User: How does an antibody grip a mostly helical surface where greasy side chains lie among charged ones that prefer water? My target is a DUF2007 domain-containing protein from Alphaproteobacteria.

Target sequence: MIEVHRTNDPVEMSFVQAVLKEAGIKTFVTDDQTSSLYGGSLKQLRPRLMVADDDAEEAKRLLKEAFAEIAKSEGA

Starting antibody Fv: VH: QVQLQQWGAGLLKPSETLSLTCAVYGGSDGIYDYSWIRQPPGKGLEWIGEISESGSATYNPSLKSRVTMSVDTSKNQFSLKVSSVTAADTAVYFCARAEENTDNYDVWGKGTTVTVSS VL: QSVLTQPPSASGTPGQRVSISCSGSSSSLRYKLVWWYQQLPGTAPKLLIFNNWNRPSGVPDRFSGSKSGTSASLAISGLRSEDEADYYCAALAFLRKILVFGTGTKVTVL

Backbone model:
């Protein structure tokens, strides 16, 4: 399993999953967990978007293309 | 059950400022974004904008120069102002709420009819 | 200004399947998330579908969303008289956080 994206923005996570799903790439979302060594919550580790090793290069390429296209089309 | 109640003046003259307020009742824990959506008579929905609980707002570009939204978390209220109204601003105005950064507007007010005389 | 085009009307008899399309006028929905809302006569809209194909809790599974790179679709299977309503798609410009509603579709149950 290879990480191809990481974000704590739920709409961004949904967007990247949709991009890969439309391309037929299966995705998995995991959170990093950290022990609470200081007695308080360590916030919030960003969820990771994971794919199978064989899909990693195509997934990275598709996500790079998608973000480039929305940056161009939305004029950010 | 969470509910949104909305109020404000429903009859305006051209050039006046529309002012609407929406209050959250029966709310739950969490962080939310708030929105105003309008619907002219017999027409479709138009998104006006969204404001976070911290007061950060994003507006429909076609309305941005005339629109201001604000939030008062101490009262569980958020507000819309539309300046320099014309007959084109006649519509039913809805307030709505979504969980933070989801844009899933799953809680709506009942709507406020605003008429701008011609 | 982006416009999301929907057919103005669609109809079916009870038990049938009705589909409603949503598309951009000169651009695709390829890199946008899509929502669907139901508006019963005289009421506020109700969220039916979020993030292209997900249903909120309480929405029956006879409502389904799909998305092809150039358009999105809402399907209503097992059509019922209470499904007679206006239906709106919406799309989010992800970076700018701007939502745009579609033109709306009146569904009539014959």
């Amino acid at each position: 399993m290879i990480e191809v994206h990481r974000t704590n923005d739920p709409v961004e996570m949904s967007f990247v999953q949709a991009v890969l799903k439309e391309a037929g790439i299966k995705t998995f979302v995991t959170d990093d967990q950290t022990s609470s060594l200081y007695g308080g919550s360590l916030k919030q580790l960003r969820p990771r978007l994971m794919v199978a090793d064989d899909d990693a290069e195509e997934a990275k390429r598709l996500l790079k293309e998608a973000f480039a296209e929305i940056a161009k089309s939305e004029g950010a | 059950q969470v509910q949104l109640q909305q109020w404000g003046a429903g009859l305006l003259k051209p050039s006046e400022t529309l002012s609407l307020t929406c209050a959250v009742y029966g709310g739950s824990d969490g962080i939310y974004d708030y929105s105003w959506i309008r619907q002219p008579p017999g027409k479709g929905l138009e998104w006006i904008g969204e404001i976070s609980e911290s007061g950060s707002a994003t507006y429909n570009p076609s309305l941005k120069s005339r629109v201001t939204m604000s939030v008062d978390t101490s009262k569980n209220q958020f507000s819309l102002k539309v300046s320099s109204v014309t007959a084109a601003d006649t519509a039913v105005y809805f307030c709505a709420r979504a969980e933070e950064n989801t844009d899933n507007y799953d809680v709506w007010g009942k709507g406020t009819t605003v008429t701008v005389s011609s | 200004q982006s416009v999301l085009t929907q057919p103005p009307s669609a109809s079916g008899t009870p038990g049938q399947r009705v589909s409603i399309s949503c598309s951009g006028s000169s651009s695709s929905l390829r890199y946008k998330l899509v929502w669907w809302y139901q508006q019963l006569p005289g009421t506020a809209p109700k969220l039916l579908i979020f993030n292209n194909w997900n249903r909120p809790s309480g929405v029956p599974d006879r409502f389904s969303g799909s998305k092809s790179g150039t358009s999105a679709s809402l399907a209503i299977s097992g059509l019922r008289s209470e499904d007679e309503a206006d239906y709106y798609c919406a799309a989010l410009a992800f970076l700018r956080k701007i939502l745009v509603f579609g033109t709306g579709t009146k569904v009539t149950v014959l």

Model: It has to cover nonpolar surface without stranding charges away from water. Every structure and outcome here is computed, with no binding measurement behind it. Numbering is sequential along each chain; H: and L: mark the antibody's heavy and light chains, and target residues have no prefix.

In the starting design, our first parent, CDR-L1 covers F15, while CDR-L3 reaches from V11 to I70 and E74. CDR-H3 meets P10 and V11, and CDR-L2 meets S14, A18 and K21. Salt bridges join L:K97 to D9 and L:K67 to E22.

User: What does L:L92D do?

Model: The mutant is far less likely to bind, by the model. The CDR-L3 leucine rests against V11, whereas with aspartate the antibody cannot be placed reliably. A carboxylate beside valine probably gives up water without gaining a partner.

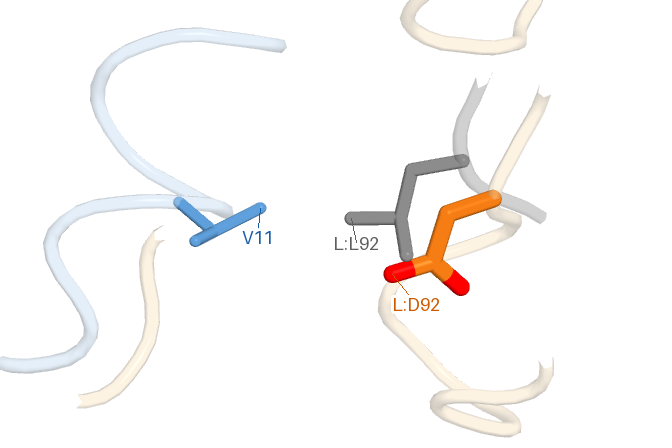
L:L92D beside V11, with the old side chain gray, the new one orange and target residues blue. Here and below, any dashes link polar atoms that lie close in one sampled model; the text follows the consensus of the predictions, so the two can differ.

User: And L:N52F, in CDR-L2?

Model: It is expected to hurt badly. The asparagine only grazes A18 and E22, and the mutant has no dependable bound structure. There may be too little room for a ring, or the loop may need asparagine for its shape.

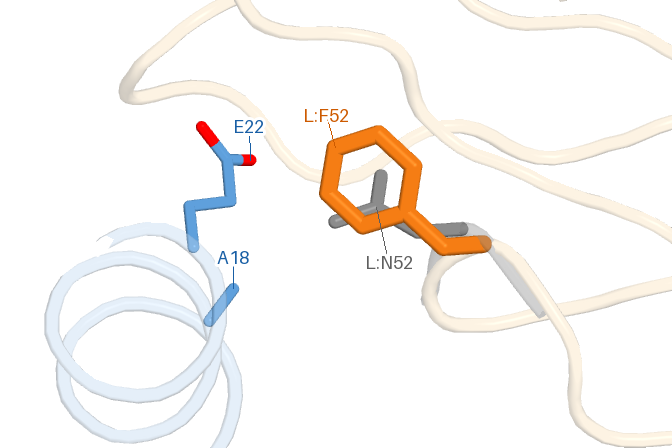
L:N52F overlaid on the parent's pose, near A18 and E22.

User: What about H:T102D/L:K97N?

Model: The modelled interaction gets much weaker. In the parent, H:T102 of CDR-H3 lies against P10 and L:K97 pairs with D9; the mutant's placement is uncertain. Adding an acid while removing a base plausibly suits this acidic site poorly, though neither change can be blamed alone.

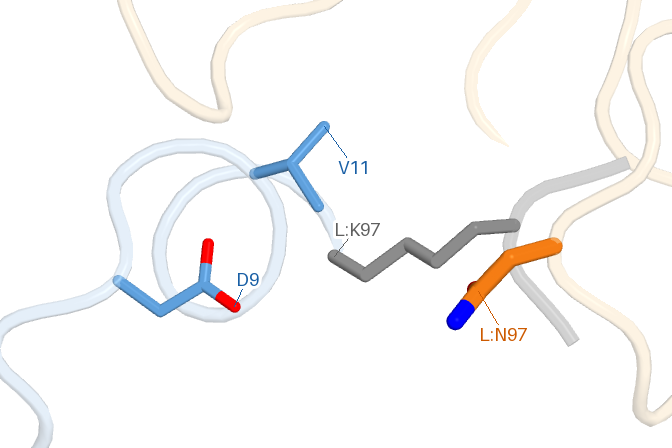
L:K97N overlaid on the parent's pose, with D9 and V11.

User: Does adding a hydroxyl with L:F94Y matter?

Model: Predicted binding is about the same, so the parent stays. This CDR-L3 phenylalanine contacts V11, E12, F67 and I70, with a backbone hydrogen bond to E74. Tyrosine loses F67, keeps the rest and adds a hydrogen bond to E12, so gain and loss may cancel.

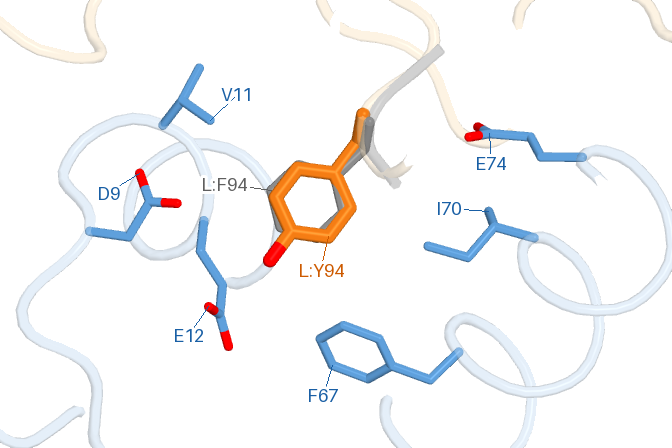
L:F94Y among D9, V11, E12, F67, I70 and E74.

User: How does L:Y31D fare?

Model: Binding becomes far less likely, by the model. The CDR-L1 tyrosine spans F15, V19, A66, E69 and I70, bridging helices. Aspartate yields no trustworthy pose, presumably because it is too short to cover that patch and brings negative charge near E69.

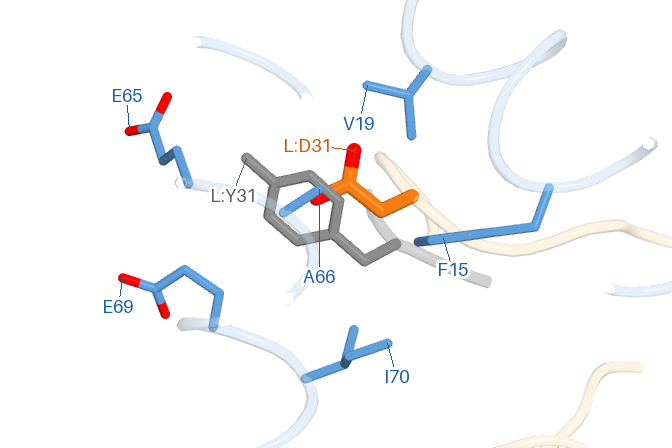
L:Y31D overlaid on the parent's pose, with F15, V19, E65, A66, E69 and I70.

User: And L:A93D?

Model: This change is expected to hurt greatly. The small CDR-L3 alanine sits against E74, and the mutant settles into no clear arrangement. Repulsion between neighbouring carboxylates is a likely cause.

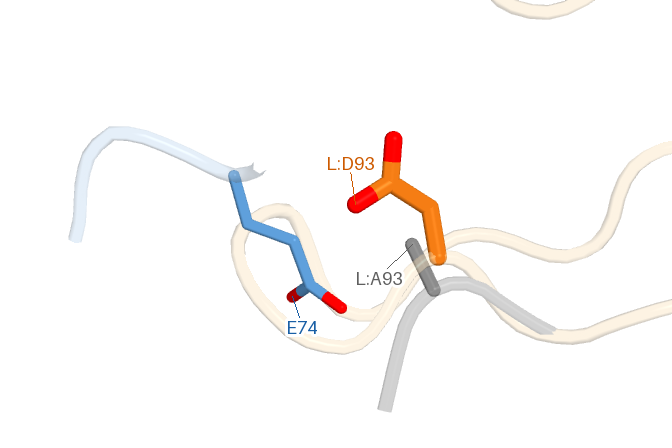
L:A93D overlaid on the parent's pose, beside E74.

User: What happens with H:D103Y/L:R96L?

Model: The modelled interaction gets much stronger, and this mutant becomes the parent. In CDR-H3, H:D103 has no lasting target contact, but tyrosine reaches V11. In CDR-L3, leucine keeps arginine's packing and backbone hydrogen bond with E74. Replacing an acid with a ring that covers valine is a plausible explanation, but the changes arrive together, so the credit cannot be divided.

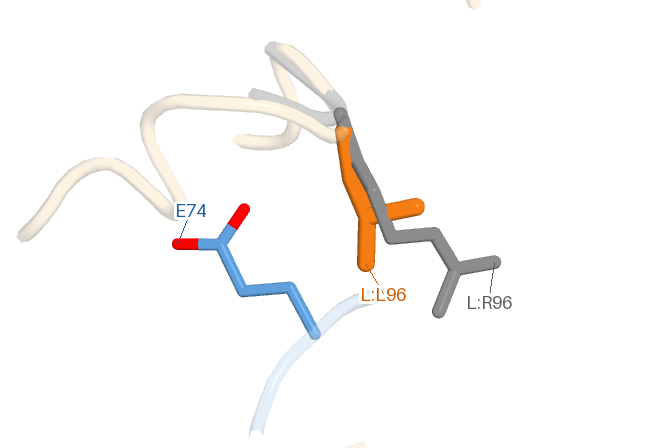
L:R96L beside E74.

User: What does L:F94W/L:L95N do to that parent?

Model: It makes the modelled interaction far weaker. In this parent L:F94 contacts V11, E12, F15 and I70, while L:L95 lies against I70, A71 and E74; both make backbone hydrogen bonds to E74. The mutant has no reliable pose. Tryptophan may be too bulky, asparagine too polar, or both.

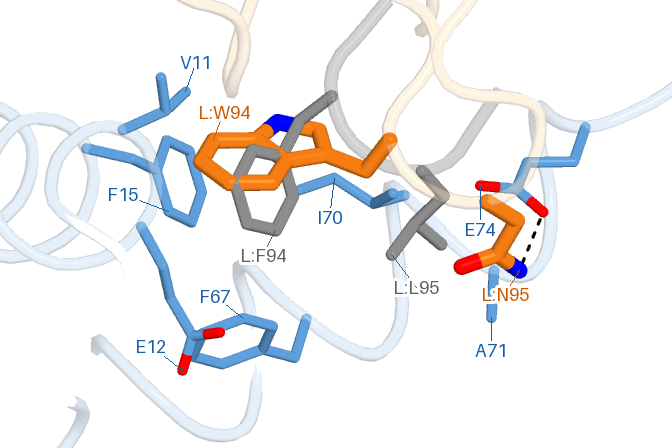
L:F94W/L:L95N with V11, E12, F15, F67, I70, A71 and E74.

User: And L:F94L on its own?

Model: It is expected to help, and is carried into the new parent. Leucine touches the same V11, E12, F15 and I70 and keeps the backbone hydrogen bond to E74, so the contacts alone do not explain the gain. A smaller, branched nonpolar group may simply fit more comfortably than a ring.

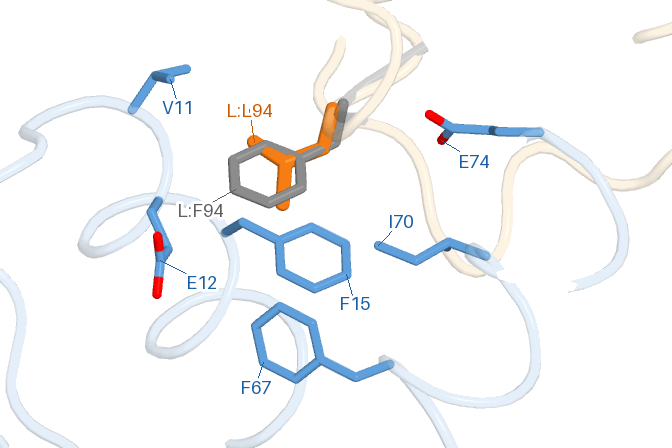
L:F94L among V11, E12, F15, F67, I70 and E74.

User: What if H:Y103F removes that tyrosine's hydroxyl?

Model: The modelled interaction holds steady, and tyrosine stays. Either ring rests on V11, suggesting that the hydroxyl contributes little.

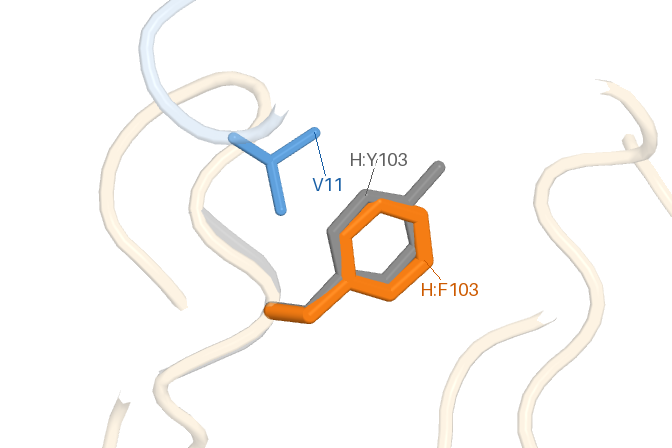
H:Y103F beside V11.

User: How about L:R30S, in CDR-L1?

Model: The mutant is about as likely to bind, by the model, and is not kept. Arginine only brushes E22, and serine makes no persistent contact, so there seems little to lose.

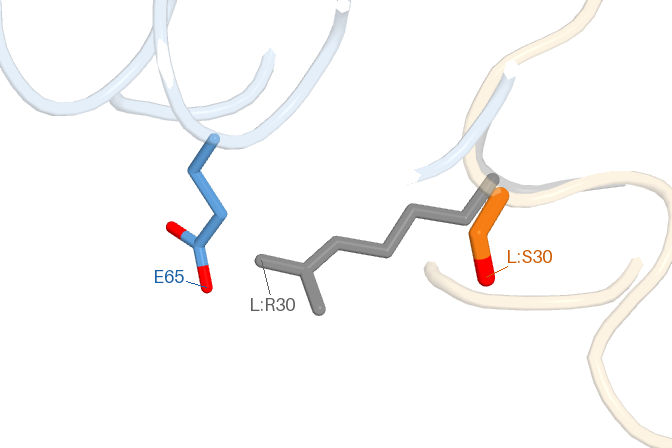
L:R30S shown with E65.

User: And histidine there, L:R30H?

Model: It is expected to make little difference, so arginine remains. Histidine skims E22 much as arginine does, consistent with a peripheral position that needs no full positive charge.

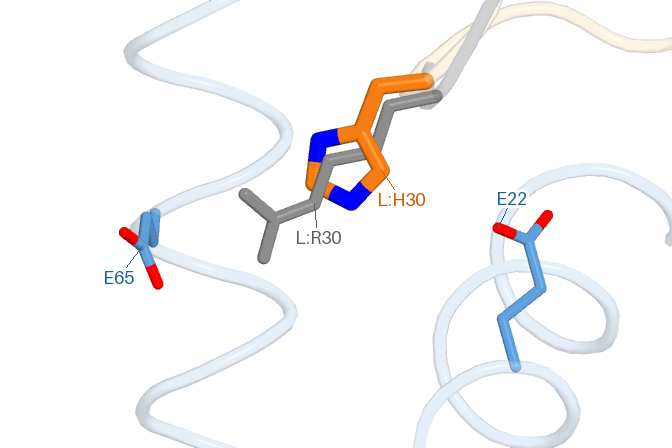
L:R30H shown with E22 and E65.

User: What comes of swapping isomers with L:L33I?

Model: The modelled interaction gets weaker. The CDR-L1 leucine contacts S14 and F15, whereas isoleucine contacts V11 and F15. Elsewhere, the backbone hydrogen bond from H:N101 to V11 and the salt bridge from L:K67 to E22 disappear. L:R30 gains packing and a salt bridge with E22, and L:N51 settles against S14, apparently without compensating. Branching nearer the backbone may nudge the whole interface.

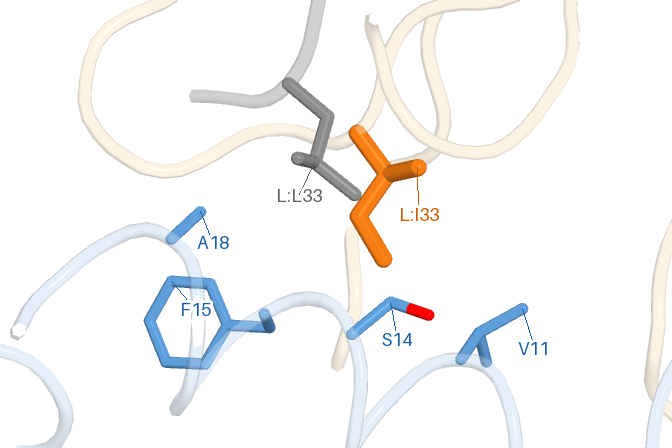
L:L33I among V11, S14, F15 and A18.

User: What about H:T102W/H:Y103L?

Model: The pair is expected to hurt severely. Tryptophan still meets P10, as threonine does, but leucine scarcely reaches V11, which tyrosine covers. The H:N101 backbone bond and L:K67 salt bridge are again lost, although L:L33 gains V11, L:N51 presses on S14 and L:G69 makes a backbone hydrogen bond to E22. Redistributing bulk in CDR-H3 may shift how the antibody sits.

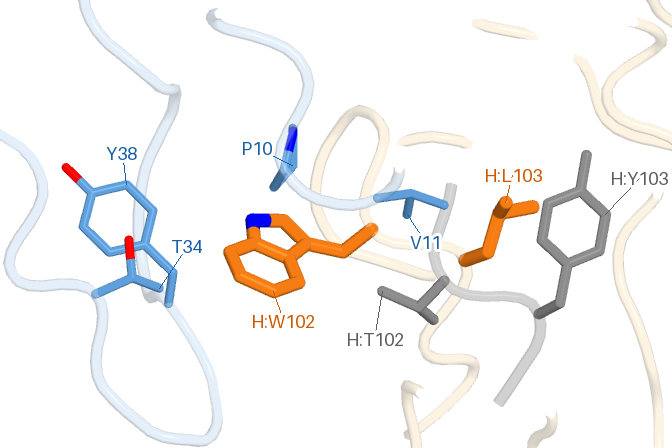
H:T102W/H:Y103L with P10, V11, T34 and Y38.

User: And H:A98S/H:N101G, in the same loop?

Model: Predicted binding is essentially unchanged, and the parent stays. Neither alanine nor serine at H:98 holds a target contact. Glycine loses asparagine's packing against P10 but keeps the backbone-to-backbone hydrogen bond with V11, which needs no side chain. L:L94 also picks up F67.

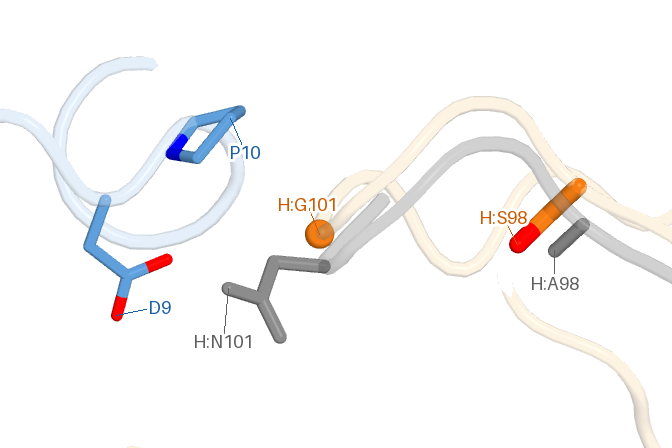
H:A98S/H:N101G with D9 and P10.

User: What does L:R30Y/L:L94H do?

Model: By the model, this mutant is much less likely to bind. The parent's L:R30 is at the fringe of E22, while L:L94 nestles among V11, E12, F15 and I70; the mutant cannot be positioned with confidence. Polar histidine in that largely greasy spot is the likelier culprit, since L:30 tolerates other changes, but tyrosine there is not tested alone.

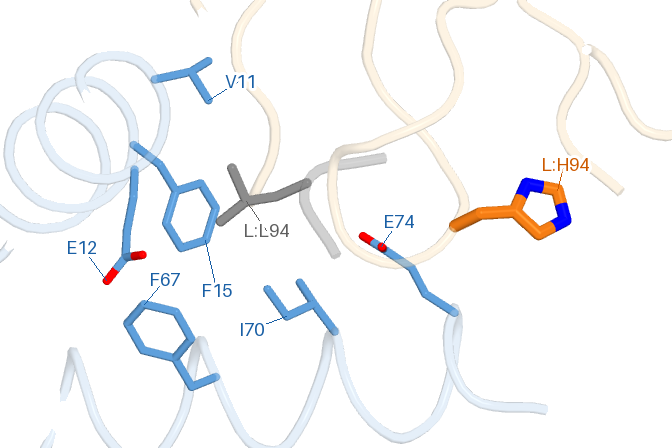
L:L94H overlaid on the parent's pose, with V11, E12, F15, F67, I70 and E74.

User: Which design ranks highest overall?

Model: The one carrying H:D103Y/L:F94L/L:R96L. Its interface is confidently predicted, and its modelled interaction is much stronger than the starting design's.

Its sequence: VH: QVQLQQWGAGLLKPSETLSLTCAVYGGSDGIYDYSWIRQPPGKGLEWIGEISESGSATYNPSLKSRVTMSVDTSKNQFSLKVSSVTAADTAVYFCARAEENTYNYDVWGKGTTVTVSS VL: QSVLTQPPSASGTPGQRVSISCSGSSSSLRYKLVWWYQQLPGTAPKLLIFNNWNRPSGVPDRFSGSKSGTSASLAISGLRSEDEADYYCAALALLLKILVFGTGTKVTVL

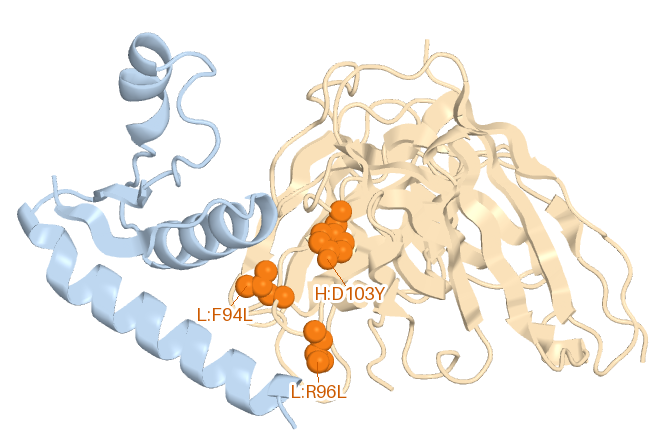
The whole final complex, target pale blue and binder pale orange, with the side chains of H:D103Y/L:F94L/L:R96L as orange spheres.

User: So what does this target want from a binder?

Model: The predictions favor well-fitted nonpolar cover over V11, F15 and I70: tyrosine at L:31 and leucines at L:33, L:92 and L:94, where leucine outranks phenylalanine. On the evidence of paired changes, they also favor an aromatic ring at H:103, leucines at L:95 and L:96, and threonine at H:102 against P10.

Around that core, the best design keeps a small L:A93, backbone hydrogen bonds to V11 and E74, and lysines L:K97 and L:K67 facing D9 and E22. The side chains at L:30 and H:101 appear more forgiving.

The predictions argue against aspartate at L:31, L:92 or L:93, a bulky ring at L:52 and isoleucine at L:33, and, less certainly, against tryptophan or histidine at L:94.